The target is a YlbF family regulator from Tepidibacter.

Target sequence: MNNKTKELVEFICDTDEFMNLKNAKRNIDKNKNLKKQVDDFKKRQLKMQKSKLSKEQLNSEMMRLNNDFKALHEIPQVTEFFQSTKEFNNMMFNLFKEINILLDSKLNSKK

Starting nanobody, numbered sequentially along the chain: QVQLVESGGGLVQAGGSLRLSCGASGTPYRPKRMGWYRQASGKQRELVASITSDGTTNYADSVKGRFTISRDNAKNTVYLQMNSLKPEDTAVYYCKADILVLGYLIDYWGQGTQVTVSS

Every structure here is a prediction, and every verdict on binding is computed from those structures rather than measured.

## Asp107Tyr

Problem: What happens when Asp107Tyr replaces a small acid with an aromatic ring in the binder's CDR3 loop?

Solution: Predicted affinity increases greatly, and this mutant becomes the working design. The aspartate only grazes target Lys86, whereas the tyrosine hydrogen-bonds to target Gln45 and rests against Leu65 and Phe69. A ring tipped with a hydroxyl plausibly suits this hydrophobic patch and its polar edge. Binder Tyr37, in the framework, also gains contact with target Met63 and Asn66, hydrogen-bonding to the latter.

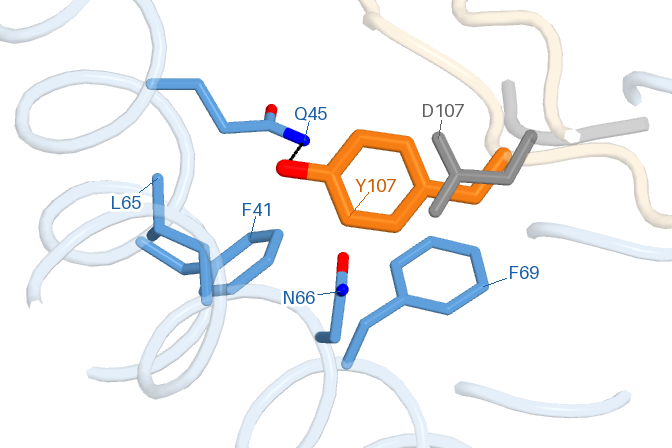
Asp107Tyr, with the old side chain gray, the new one orange, and target Phe41, Gln45, Leu65, Asn66 and Phe69 blue. In every panel, a dashed line is a polar contact in that particular model; a bond that most other predictions lack is treated as absent in the text.

## Tyr104Phe

Problem: Tyr104Phe removes a hydroxyl from CDR3. Does it matter?

Solution: The edit is predicted to be tolerated, and the working design stays as it is. Tyrosine touches target Lys25, Lys42 and Phe81. Phenylalanine keeps the last two and exchanges Lys25 for Val38 and Phe82, suggesting that the ring serves equally well without its hydroxyl.

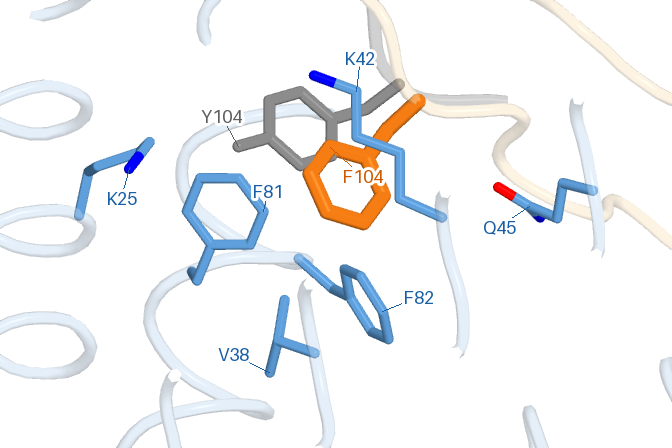
Tyr104Phe among target Lys25, Val38, Lys42, Gln45, Phe81 and Phe82.

## Gly26Asp

Problem: How does the binder respond when Gly26Asp adds a short acidic side chain to CDR1?

Solution: Predicted affinity is about the same, so glycine stays. Glycine lightly brushes target Asn89 and Phe93, while aspartate sits against Phe93, and binder Tyr107 picks up target Asn66. A carboxylate has little to offer an aromatic face, which may be why closer contact brings no benefit.

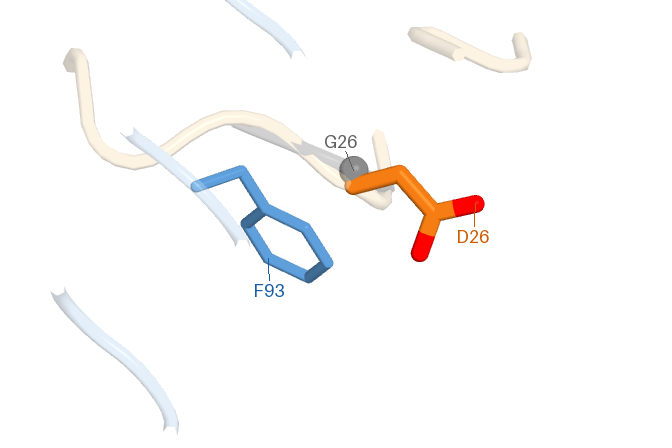
Gly26Asp beside target Phe93.

## Tyr104Arg

Problem: What follows when Tyr104Arg exchanges a CDR3 ring for a long, positive side chain?

Solution: The calculation strongly disfavors this mutant, and it is dropped. Tyrosine lies against target Lys25, Lys42 and Phe81, but with arginine the binder cannot be placed reliably. Since phenylalanine is tolerated, the likely causes are loss of the ring and a positive charge brought near the target's lysines.

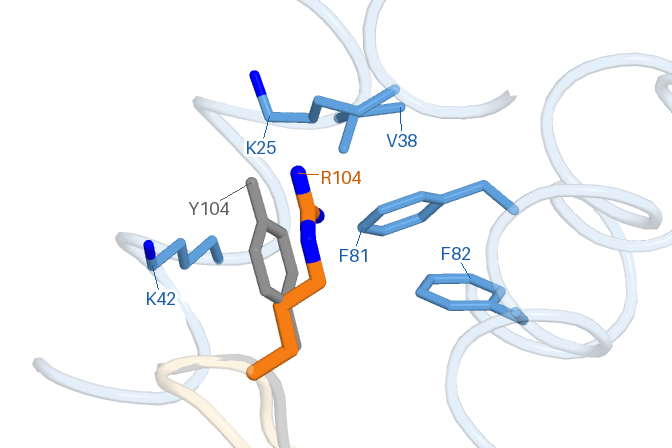
Tyr104Arg laid onto the earlier design's pose, with target Lys25, Val38, Lys42, Phe81 and Phe82.

## Tyr59His

Problem: Tyr59His puts a smaller, more polar ring in CDR2. What is the effect?

Solution: The calculation is essentially indifferent, and tyrosine is retained. Binder Tyr59 hydrogen-bonds to target Asn59 through its backbone, while histidine only skims that residue. The original bond does not use the ring, so side-chain identity may matter little here.

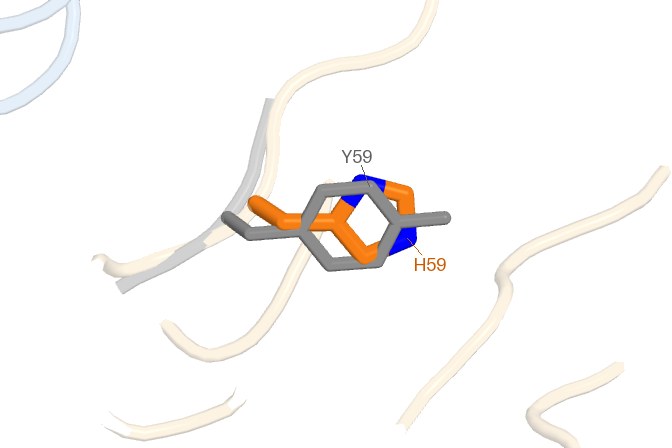
Tyr59His, with no target residue close enough to be drawn.

## Tyr29Phe

Problem: What does removing a CDR1 hydroxyl with Tyr29Phe do?

Solution: Predicted binding holds steady, and the working design is unchanged. Tyrosine leans on target Asn89, whereas phenylalanine hardly reaches it. That contact apparently contributes little by itself.

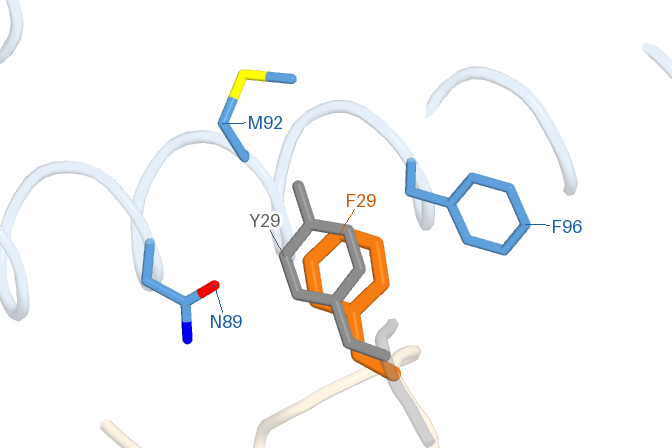
Tyr29Phe near target Asn89, Met92 and Phe96.

## Gly26Leu

Problem: How does a branched hydrophobic side chain fare in CDR1, as Gly26Leu?

Solution: The edit is predicted to diminish binding and is set aside. Where glycine brushes target Asn89 and Phe93, leucine reaches Phe96. Binder Tyr104 gains target Phe82, and binder Tyr108 hydrogen-bonds to target Asn89. However, binder Gln1 loses its backbone hydrogen bond to target Asn90, and binder Arg33 and Tyr37 lose target Met62 and Met63, respectively. Unlike aspartate, leucine seems to shift the binder at a net cost.

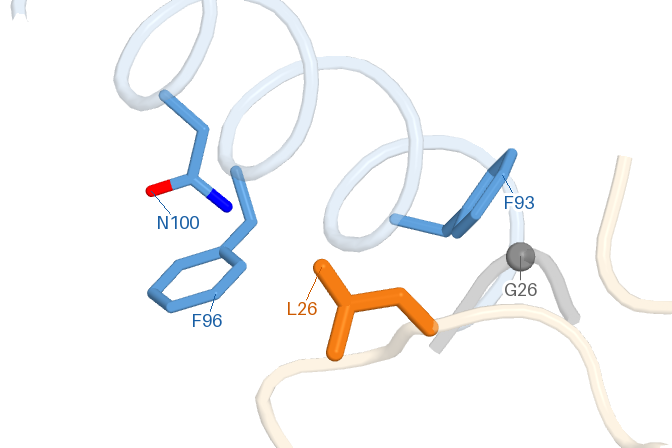
Gly26Leu with the old binder laid onto the new pose, near target Phe93, Phe96 and Asn100.

## Gly103Leu

Problem: Gly103Leu gives a CDR3 glycine a side chain. Which way does the prediction go?

Solution: Predicted affinity decreases, so glycine remains. Both residues make only glancing contact with target Lys42, leaving the result unexplained by contacts. The loop may need glycine's small size or backbone freedom.

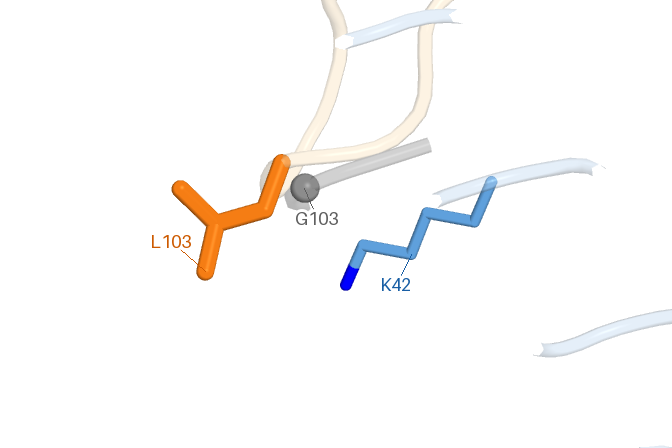
Gly103Leu next to target Lys42.

## Tyr107Asn

Problem: What happens when Tyr107Asn places a small polar amide in CDR3?

Solution: The edit is predicted to be severely damaging and is not kept. Tyrosine bonds to target Gln45 and covers Leu65 and Phe69, whereas the mutant yields no trustworthy arrangement of the complex. Asparagine can form hydrogen bonds, but probably lacks the reach and nonpolar surface this site needs.

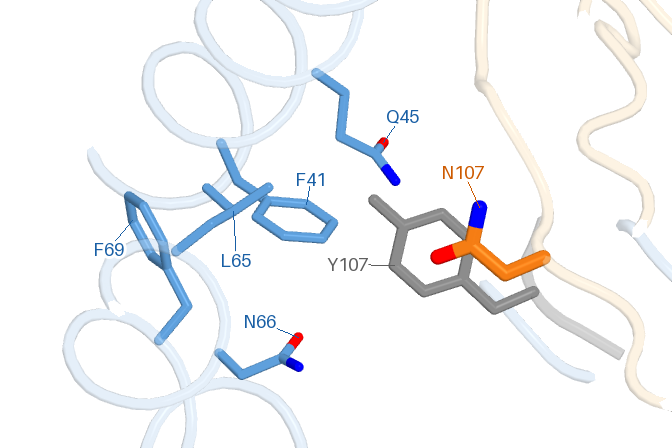
Tyr107Asn with target Phe41, Gln45, Leu65, Asn66 and Phe69.

## Tyr107Arg

Problem: And if Tyr107Arg puts a longer hydrogen-bond donor at the same position?

Solution: Predicted affinity falls steeply, and tyrosine stays. No dependable binding mode emerges to replace the one in which tyrosine engages target Gln45, Leu65 and Phe69. Length alone appears insufficient, and a charged group is presumably a poor partner for the hydrophobic patch.

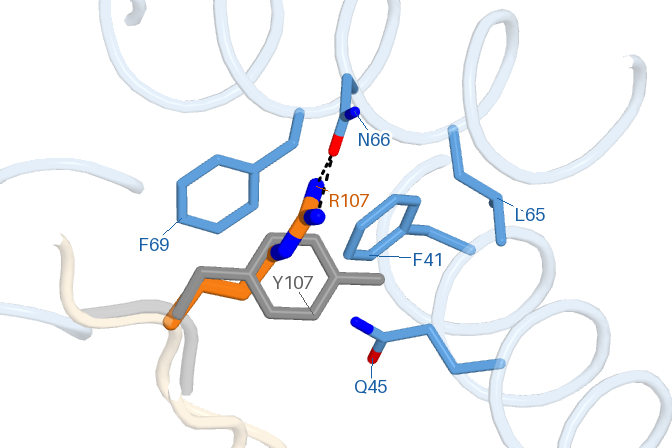
Tyr107Arg with target Phe41, Gln45, Leu65, Asn66 and Phe69.

## Leu105Tyr

Problem: Leu105Tyr turns an aliphatic CDR3 residue into an aromatic one. What results?

Solution: The edit is predicted to boost binding and joins the working design. Before the edit, leucine touches target Gln45 and hydrogen-bonds to it through the backbone. Tyrosine preserves both interactions and extends to target Leu46 and Gln49, while binder Lys32 also meets Gln49. The broad ring probably covers this partly polar helix surface more fully.

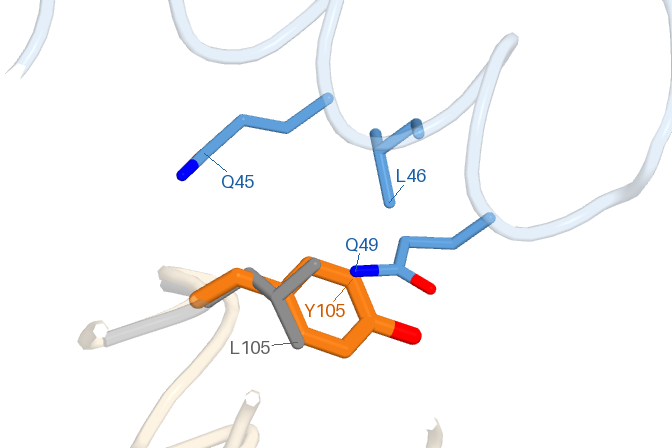
Leu105Tyr against target Gln45, Leu46 and Gln49.

## Ser50Asn

Problem: What comes of Ser50Asn, which trades a hydroxyl for a larger amide in CDR2?

Solution: This mutant is heavily disfavored by the calculation and is discarded. Either residue only grazes target Met62, but contacts change elsewhere. Binder Lys32 loses target Gln49, binder Tyr37 loses target Met63, and binder Asn58 loses its hydrogen bond to target Asn59. New contacts from binder Pro28, Tyr104 and Tyr107 to target Met92, Phe82 and Gln45, respectively, do not compensate. The amide may crowd its neighbors and alter how the binder sits.

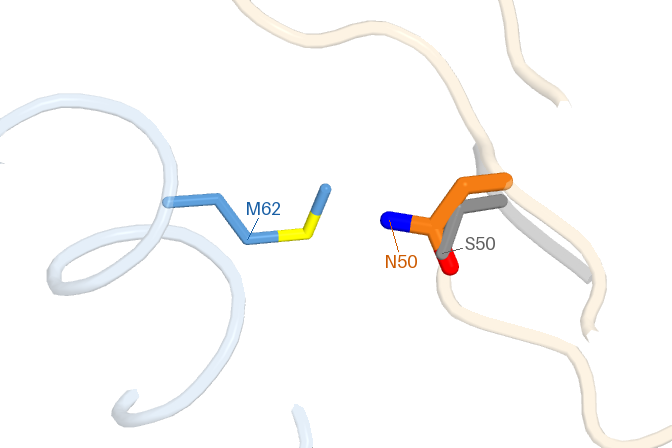
Ser50Asn near target Met62.

## Val101Ile

Problem: Val101Ile lengthens a CDR3 side chain by one carbon. Does it matter?

Solution: The edit is predicted to be advantageous and is carried forward. Both residues lie against target Thr85 and Asn89, so the visible gains are in CDR1. The backbone of binder Gly26 now hydrogen-bonds to target Asn89, binder Thr27 bonds to it too, and binder Pro28 reaches target Met92. The extra bulk may help settle the neighboring loop against the helix.

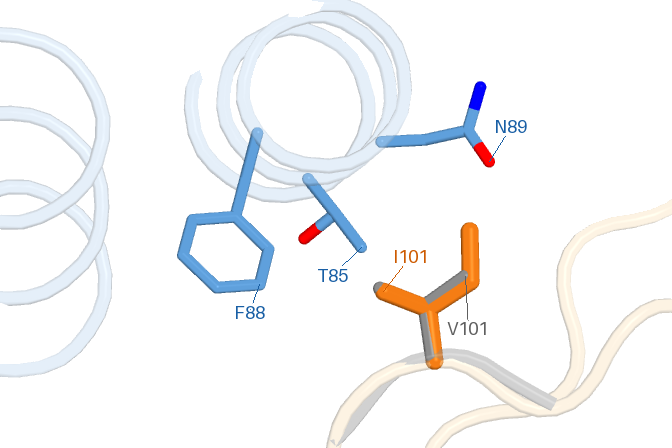
Val101Ile beside target Thr85, Phe88 and Asn89.

## Tyr105Glu

Problem: How does the binder fare when Tyr105Glu brings a negative charge into CDR3?

Solution: Predicted affinity drops, and the working design keeps tyrosine. Glutamate retains the backbone hydrogen bond and contact with target Gln45 but gives up Gln49. Binder Lys32 loses its contact with target Gln49, and binder Arg33 its hydrogen bond there. The backbone bond from binder Tyr59 to target Asn59 also goes, although binder Leu102 gains target Phe18. As the comparison with leucine suggests, the ring may support the interactions around target Gln49.

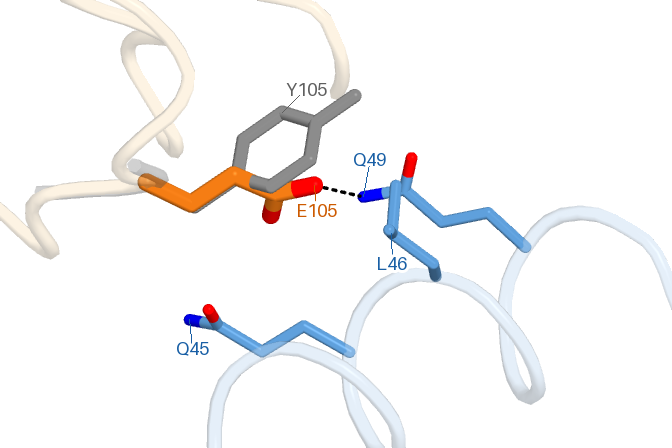
Tyr105Glu with target Gln45, Leu46 and Gln49.

## Gly103Ile

Problem: What does Gly103Ile do by placing a beta-branched residue in CDR3?

Solution: It is predicted to diminish binding sharply and is rejected. Isoleucine, like glycine, scarcely meets target Lys42, so contacts offer no explanation. Branching beside the backbone restricts its shape, which would fit isoleucine costing more than leucine does.

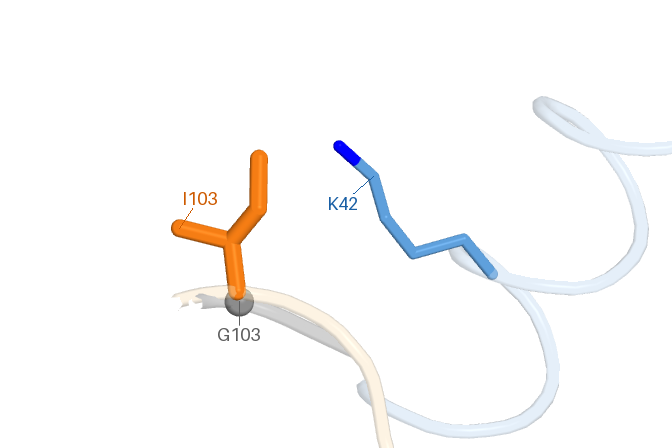
Gly103Ile next to target Lys42.

## Pro28Met

Problem: Pro28Met swaps a rigid CDR1 residue for a flexible hydrophobic one. What follows?

Solution: The calculation disfavors the edit, so proline stays. Both residues contact target Met92, Phe93 and Phe96. With methionine, however, target Asn89 loses its hydrogen bonds to binder Gly26 and Thr27 and its contact with binder Tyr29. Proline probably holds the loop in a shape that positions those neighbors.

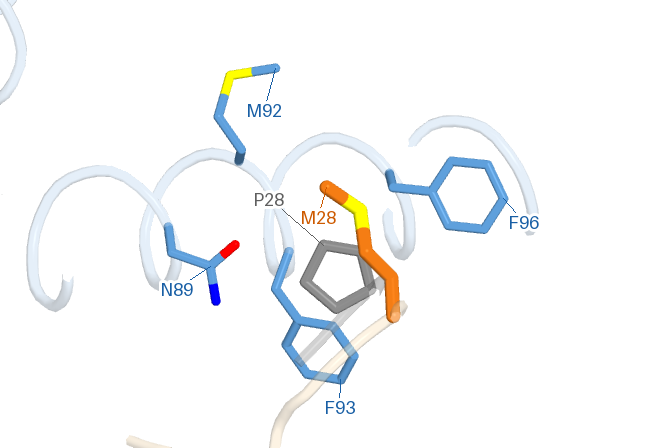
Pro28Met among target Asn89, Met92, Phe93 and Phe96.

## Tyr107Thr

Problem: What happens when Tyr107Thr presents a hydroxyl on a shorter CDR3 side chain?

Solution: Predicted affinity decreases greatly, and the mutant is not adopted. Tyrosine bonds to target Gln45 and nestles against Leu65, Asn66 and Phe69, while threonine makes no consistent contact. Binder Tyr37 also loses target Met63 and its hydrogen bond to target Asn66, and binder Lys32 loses target Gln49. The hydroxyl seems to need the ring both to reach its partner and to fill the site.

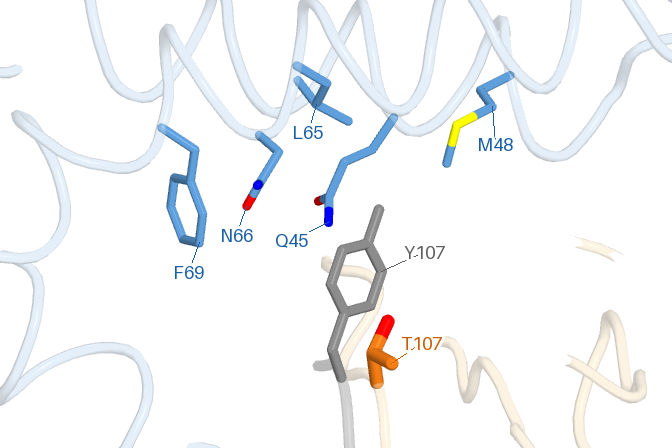
Tyr107Thr with target Gln45, Met48, Leu65, Asn66 and Phe69.

## What this target wants

The best design overall is Val101Ile/Leu105Tyr/Asp107Tyr. Its interface is modelled with confidence, and its predicted binding is far better than that of the starting nanobody.

Final sequence: QVQLVESGGGLVQAGGSLRLSCGASGTPYRPKRMGWYRQASGKQRELVASITSDGTTNYADSVKGRFTISRDNAKNTVYLQMNSLKPEDTAVYYCKADILILGYYIYYWGQGTQVTVSS

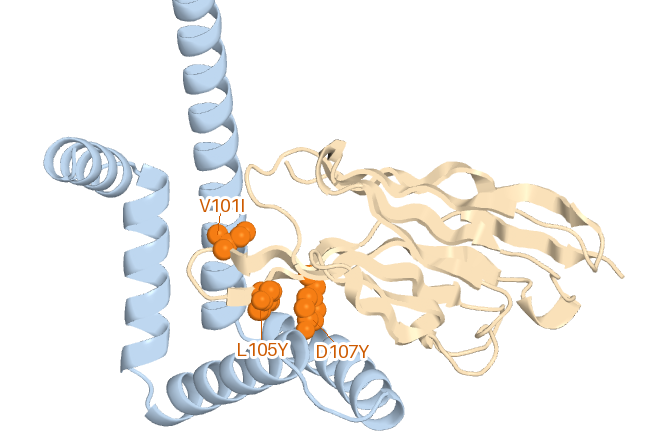
The whole final complex, with the target pale blue, the binder pale orange and the side chains of Val101Ile/Leu105Tyr/Asp107Tyr as orange spheres.

The predictions favor an aromatic-rich CDR3 laid across the target's helices. Above all, they favor tyrosine at binder position 107, bonding to target Gln45 while covering Leu65 and Phe69. They also prefer tyrosine at binder position 105, along target Gln45 and Gln49, and isoleucine over valine at 101, against target Thr85 and Asn89. Binder position 104 accepts tyrosine or phenylalanine beside target Lys42 and Phe81. In CDR1, proline is preferred at 28, facing target Met92, Phe93 and Phe96.

The calculations tolerate binder Asp26, Phe29 and His59 without rewarding them. They argue against small polar or charged residues at binder position 107, arginine at 104 and glutamate at 105. They also favor leaving room where the binder has little contact with the target: keep Gly103 and Ser50, and avoid leucine at 26.